# Tuning a nanobody against a Rho-binding antiterminator

An arginine sits on a beta strand of the Rho-binding antiterminator from Bacteroidota, within reach of more than one loop of the nanobody we start with. Around it, the site offers a mix of charged groups, nonpolar side chains and exposed backbone.

The target, possibly one domain of the full protein: MKREPYHPISCDFHSELELLAMRGTACEIVYLDEKDQTRTITDQIADLYTRRKEEFLLLRNGLTIRLDRLVSVNGMALKNYC

The starting nanobody: QVQLVESGGGLVQAGGSLRLSCAVSGRTDDIESVGWFRQAPGKEREFVATIIWVNGFPLYADSVKGRFTISRDTAKNMVFLQMNSLKIEDTALYYCAVLDYSIVSNVPKPKDYNYWGQGTQVTVSS

Every structure and effect on binding here comes from computational prediction, and none is measured. Residues are numbered sequentially along each chain, without an antibody numbering scheme. Each design puts one mutation into the baseline, the best nanobody so far, and the residues it is said to contact belong to the target.

## CDR1 beside the target's arginines

What happens when Asp29 to Asn removes a charge from CDR1? The aspartate only grazes target Arg51 and Arg52. The design ranks about level with the baseline and is not kept. Asn29 hydrogen-bonds to both arginines through backbone contacts, but this peripheral position appears to care little about the charge.

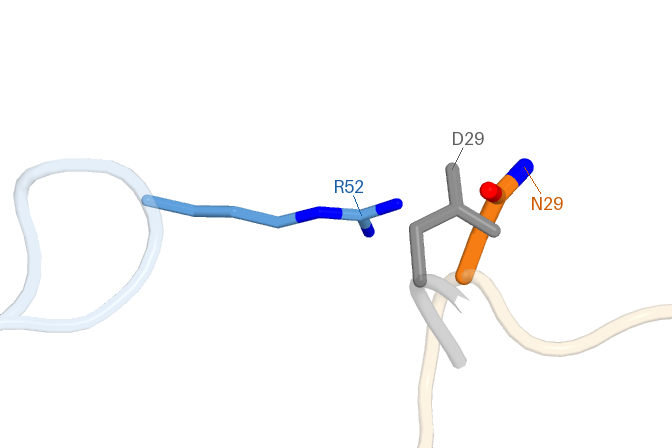
Asp29 to Asn near target Arg52, with the old binder laid onto the new pose, the old side chain gray, the new one orange and target residues blue. Dashes in these pictures mark polar contacts in a single prediction; the text goes by what most predictions agree on, which may be fewer bonds.

How does Glu32 to Ile fare in the same loop? The glutamate hydrogen-bonds to target Tyr49 and lies against Arg51 in a salt bridge. This design is predicted to bind worse and is dropped. Ile32 merely brushes Thr64, and binder Asp30 loses a backbone hydrogen bond to Arg51. A hydrocarbon cannot replace the carboxylate's polar interactions, which probably explains the loss.

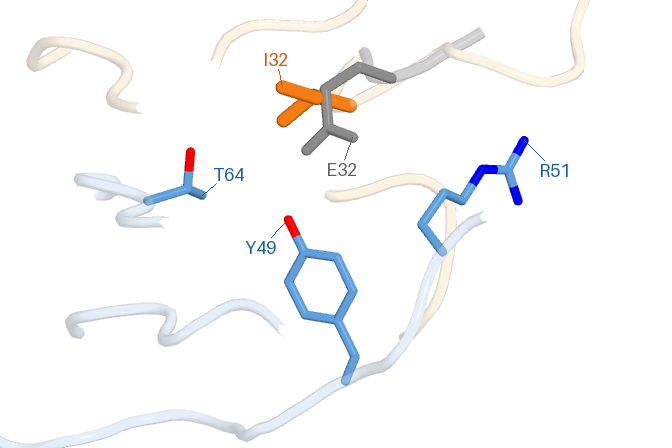
Glu32 to Ile, with target Tyr49, Arg51 and Thr64.

## CDR2 and CDR3 along the strands

What does Asn55 to Ser do in CDR2, where the asparagine hydrogen-bonds to target Asp47? It comes out ahead in the prediction and becomes the baseline. Ser55 keeps that bond and also rests against Tyr49, while binder Val54 reaches Arg51. The shorter donor may let the loop settle closer to the strand.

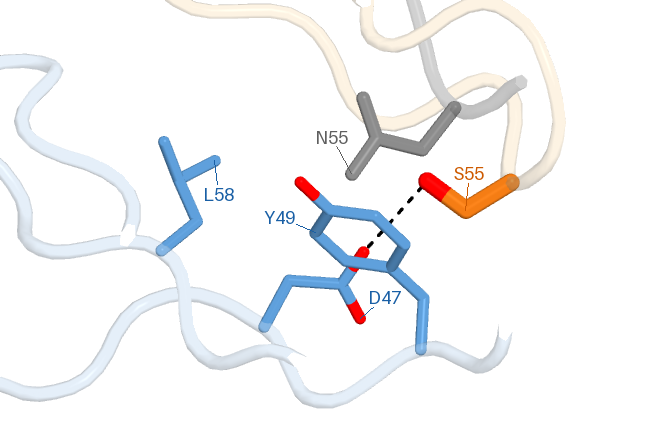
Asn55 to Ser, with target Asp47, Tyr49 and Leu58.

And what of Ser105 to Ala in CDR3? The serine pairs backbone to backbone with target Thr64 and makes further hydrogen bonds to that residue. The calculation favors alanine, so it is carried forward. The backbone pairing survives without the hydroxyl, and binder Val107 gains a similar pairing with Gly62, though CDR1 gives up some backbone bonds. Alanine may help CDR3 lie flush along the target's strand.

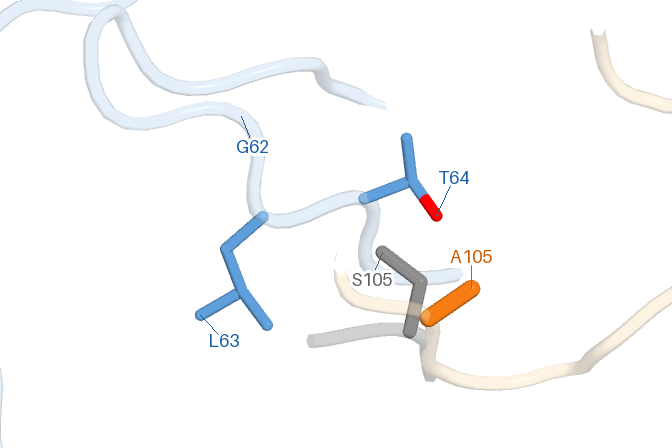
Ser105 to Ala, with target Gly62, Leu63 and Thr64.

Where does Leu59 to Asp lead? This CDR2 leucine leans on target Leu58. The design is far inferior by the score and is discarded. Asp59 leaves Leu58 and has only a faint contact with Arg60. The likely cost is a lost hydrophobic contact, along with a charge placed beside a nonpolar patch.

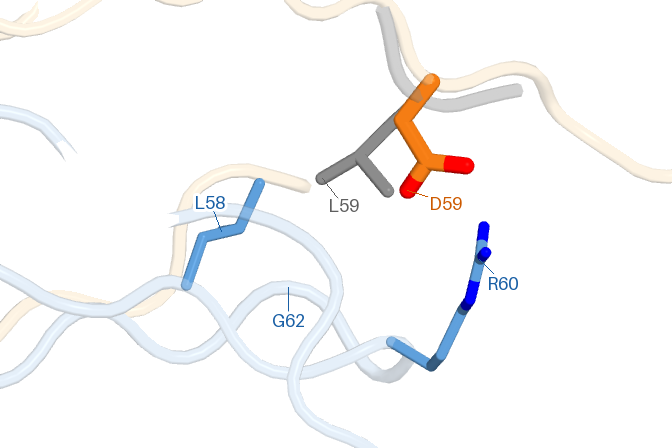
Leu59 to Asp, with target Leu58, Arg60 and Gly62.

Back in CDR3, what follows from Ala105 to Met? The alanine is held to target Thr64 by backbone hydrogen bonds. Methionine is predicted to bind much worse, and alanine stays. The complex can no longer be modelled with confidence, so its contacts cannot be trusted. One plausible reading is that a long side chain has no room where the two backbones meet.

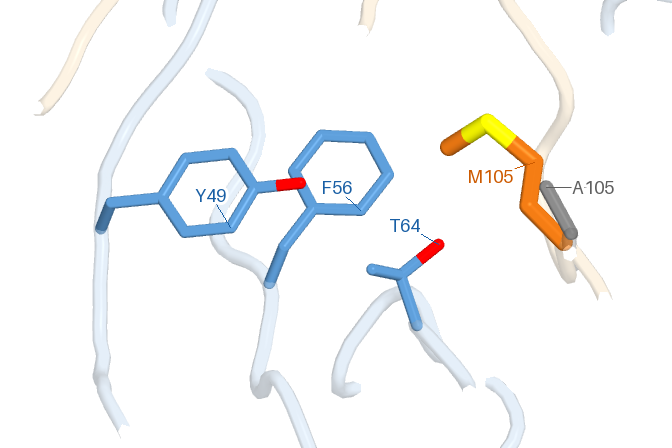
Ala105 to Met, with target Tyr49, Phe56 and Thr64.

## The CDR3 tip and the CDR2 flank

How does Ile103 to Glu play out? The isoleucine lies against target Glu4, Arg66 and Arg69, and its backbone pairs with Arg66. The prediction hardly moves, and the baseline stands. Glu103 retains those contacts and adds salt bridges to both arginines. Their benefit may be offset by the cost of pulling charged groups out of water.

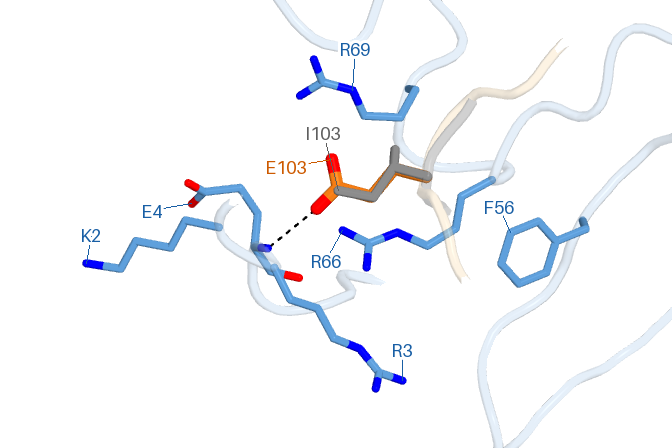
Ile103 to Glu, with target residues including Glu4, Arg66 and Arg69.

What about Ile103 to Val, which shortens the side chain lying against those same residues? It too ranks alongside the baseline and is set aside. Val103 touches target Glu34 instead of Glu4, but holds on to both arginines and the backbone bond to Arg66. That bond, shared by isoleucine, glutamate and valine, may matter more than the exact side chain.

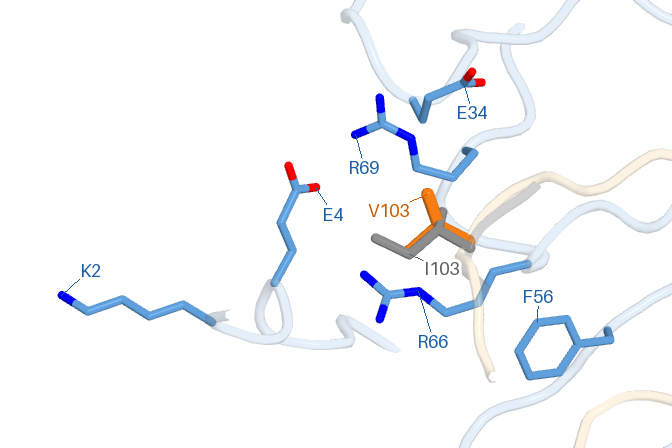
Ile103 to Val, with target residues including Glu34, Arg66 and Arg69.

Over in CDR2, what does Phe57 to Leu bring? The ring covers target Ala46, Asp47 and Leu58. This design comes out behind in the prediction and is not adopted. Leu57 reaches only Asp47, and binder Glu32 and Val54 no longer rest on Tyr49. Leucine seems too small to span the patch.

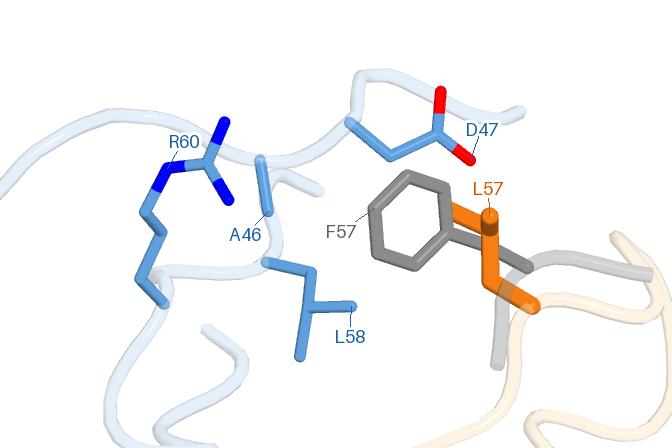
Phe57 to Leu, with target Ala46, Asp47, Leu58 and Arg60.

How does Phe57 to Ile, a differently branched replacement for that ring, compare with the baseline? It also ranks worse, so phenylalanine remains. Ile57 touches target Asp47 and Leu58 but misses Ala46, and binder Ser55 loses its hydrogen bond to Asp47. Together, the two replacements suggest that this surface suits a broad, flat side chain.

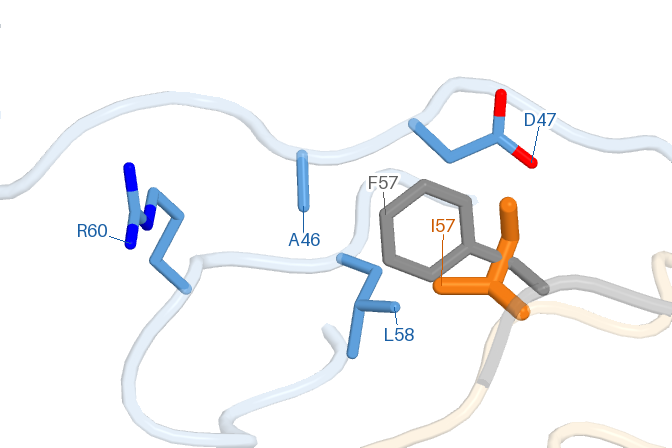
Phe57 to Ile, with target Ala46, Asp47, Leu58 and Arg60.

What is the effect of Val104 to Gln in CDR3? The valine nestles against target Tyr31 and Ile65. The calculation has no real preference, and valine is retained. Gln104 keeps Tyr31 and trades Ile65 for Asp33, apparently an even exchange at a spot with both polar and nonpolar neighbors.

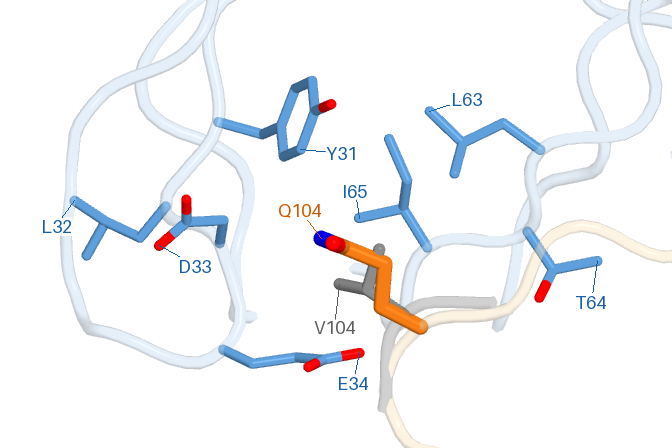
Val104 to Gln, with target residues including Tyr31, Asp33 and Ile65.

## CDR3 from target Arg3 to Gly62

What comes of Tyr101 to Asp? The tyrosine contacts target Arg3, Arg51, Glu54 and Phe56, and hydrogen-bonds to Glu54 and Arg66. The design is predicted to bind better and takes over as the baseline. Asp101 forms salt bridges with Arg3 and Arg51, while binder Asp30 gives up its own bridge to Arg3. A compact acid between the arginines seems to outweigh both the lost ring and the nearby negative charge of Glu54.

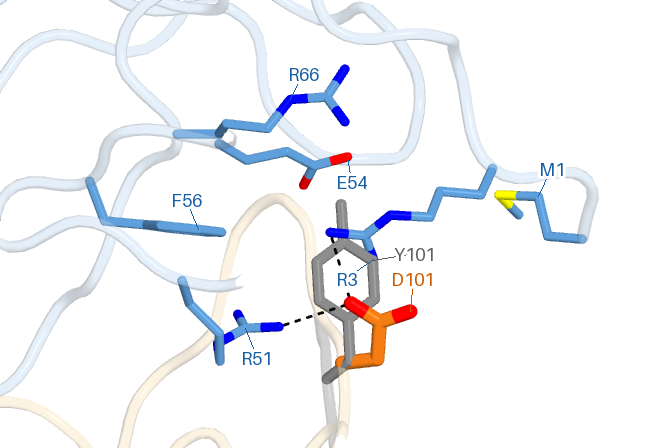
Tyr101 to Asp, with target residues including Arg3, Arg51 and Glu54.

What does one more methylene do in Asp101 to Glu? The aspartate bridges target Arg3 and Arg51, close to Glu54. Glutamate is strongly disfavored by the calculation and is left behind. It loses both salt bridges, making just a backbone hydrogen bond to Arg51, and binder Ile103 comes away from Arg66. Charge alone is not enough here: the longer acid probably cannot take up the same geometry without shifting the loop.

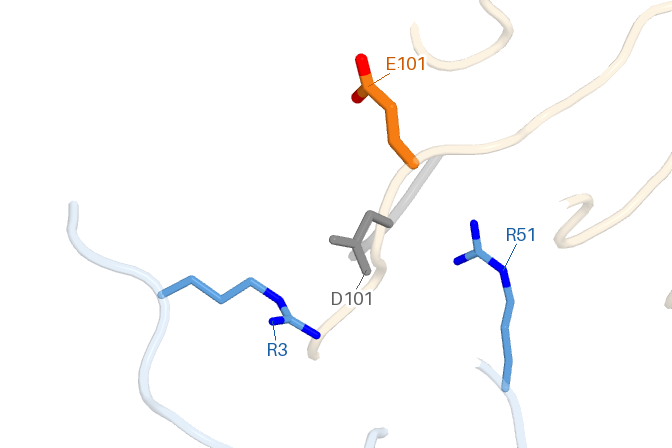
Asp101 to Glu, with target Arg3 and Arg51.

Farther along CDR3, how does Val107 to Ile turn out? The valine sits against target Gly62 and pairs with its backbone. The score is essentially unchanged, and so is the baseline. Ile107 preserves the pairing and extends to Leu58, but binder Asp101 loses its bridge to Arg51. The gain and the loss may cancel.

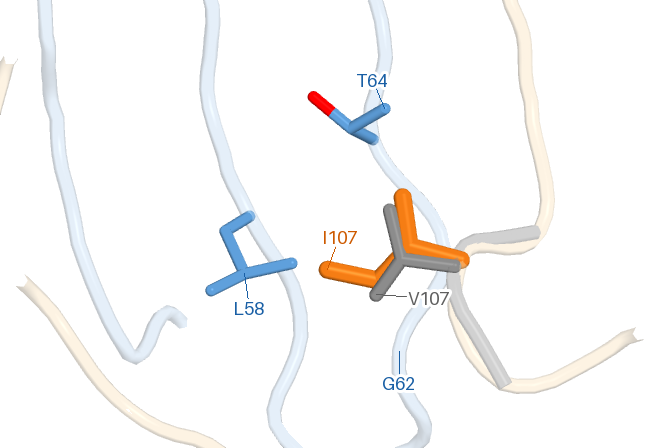
Val107 to Ile, with target Leu58, Gly62 and Thr64.

And Val107 to Tyr, which puts a ring at that contact with target Gly62? It ranks worse and is passed over. Tyr107 keeps the backbone pairing, touches Leu58 and Thr64, and hydrogen-bonds to Tyr49. However, binder Glu32 no longer lies against Tyr49, and Ala105 loses a hydrogen bond to Thr64. The ring may crowd its neighbors in a way that isoleucine does not.

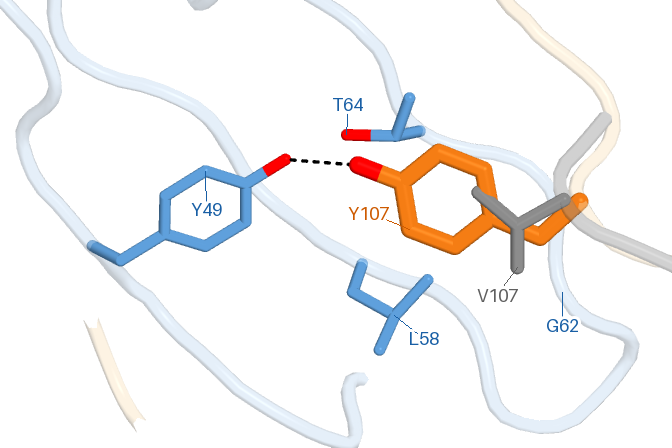
Val107 to Tyr, with target Tyr49, Leu58, Gly62 and Thr64.

What happens with Ile103 to Lys? In the current baseline, the isoleucine touches target Arg3, Arg66 and Arg69 and pairs with the Arg66 backbone. The design falls far behind in the prediction and is rejected. Lys103 contacts only Glu34, the backbone pairing is gone, and binder Asp101 loses Arg3. Since valine and glutamate were tolerated here, repulsion from the arginines is the likely cause.

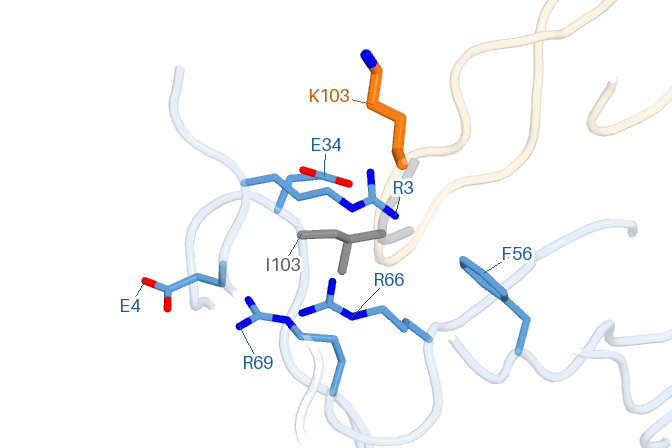
Ile103 to Lys, with target residues including Arg3, Glu34, Arg66 and Arg69.

How does Pro108 to Met affect the stretch where proline touches target Gly62? The design is superior by the score and becomes the baseline. Met108 lies across both Asn61 and Gly62. Elsewhere, binder Val104 gains Arg69, and Asp101 moves away from Arg51 and Glu54. Wider coverage of the target's turn may help, as may freeing the backbone from proline's ring.

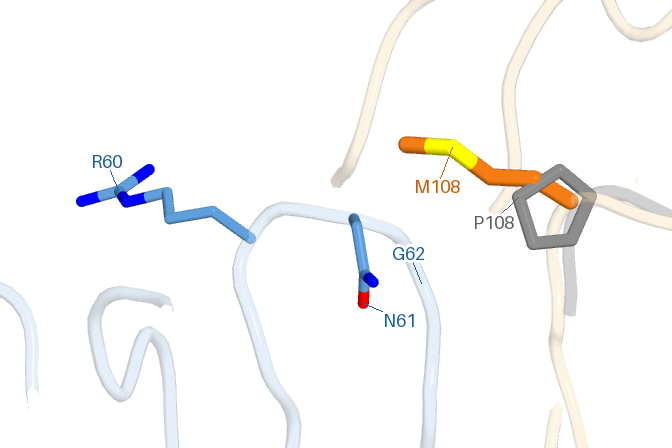
Pro108 to Met, with target Arg60, Asn61 and Gly62.

What does Ser102 to Gly change? The serine is linked to target Arg3 and Arg51 by backbone hydrogen bonds. Predicted binding stays much the same, and serine is kept. Gly102 makes the same bonds, suggesting that the side chain contributes little.

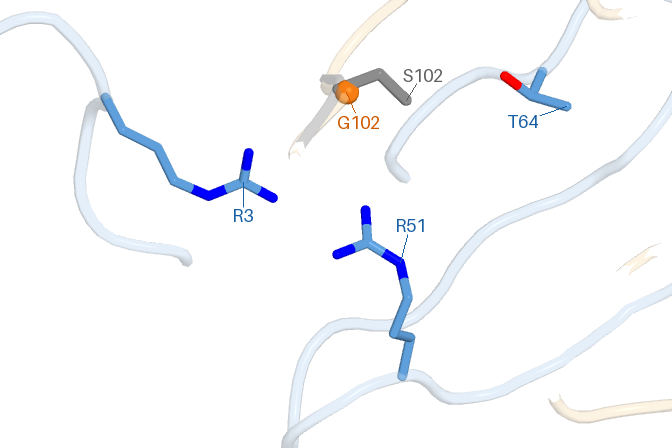
Ser102 to Gly, with target Arg3, Arg51 and Thr64.

## The whole interface

The best design combines Asn55 to Ser, Ser105 to Ala, Tyr101 to Asp and Pro108 to Met. It is predicted to bind far better than the starting nanobody, with a confidently modelled interface.

Its sequence: QVQLVESGGGLVQAGGSLRLSCAVSGRTDDIESVGWFRQAPGKEREFVATIIWVSGFPLYADSVKGRFTISRDTAKNMVFLQMNSLKIEDTALYYCAVLDDSIVANVMKPKDYNYWGQGTQVTVSS

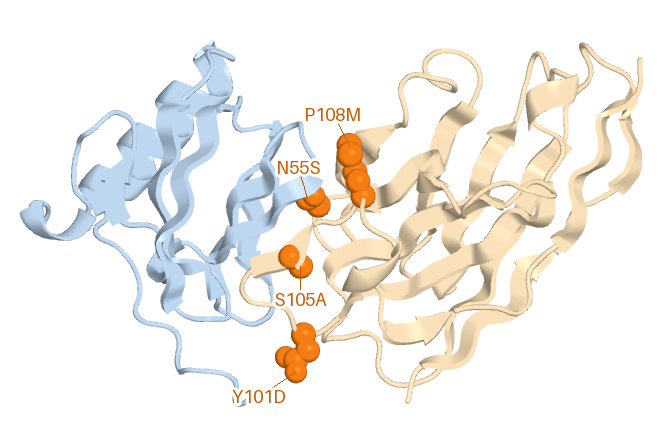
The final complex, with the target pale blue, the binder pale orange and the side chains that differ from the start as orange spheres.

The predictions favor a CDR3 that runs close along the target, with binder positions 103, 105 and 107 pairing with the backbones of Arg66, Thr64 and Gly62. Position 105 does best with a small alanine, 107 accepts valine or isoleucine, and 108 prefers methionine to proline. Positions 103 and 104 tolerate some variety, while 29 and 102 are indifferent to the replacements tried.

Facing the target's arginines, the calculation favors well-placed acids: binder Glu32 at Arg51 and Tyr49, and the short Asp101 at Arg3. In CDR2, it favors a small hydrogen-bond donor, Ser55, at target Asp47, with the ring of Phe57 and the nonpolar Leu59 covering target Leu58.

By the same predictions, the things to avoid are bulk at binder position 105, tyrosine at 107, positive charge at 103, the longer acid at 101, a nonpolar residue at 32, a smaller aliphatic one at 57 and an acid at 59. Added contacts alone are a poor guide, since neither the salt bridges of Glu103 nor the wider reach of Tyr107 improves predicted binding.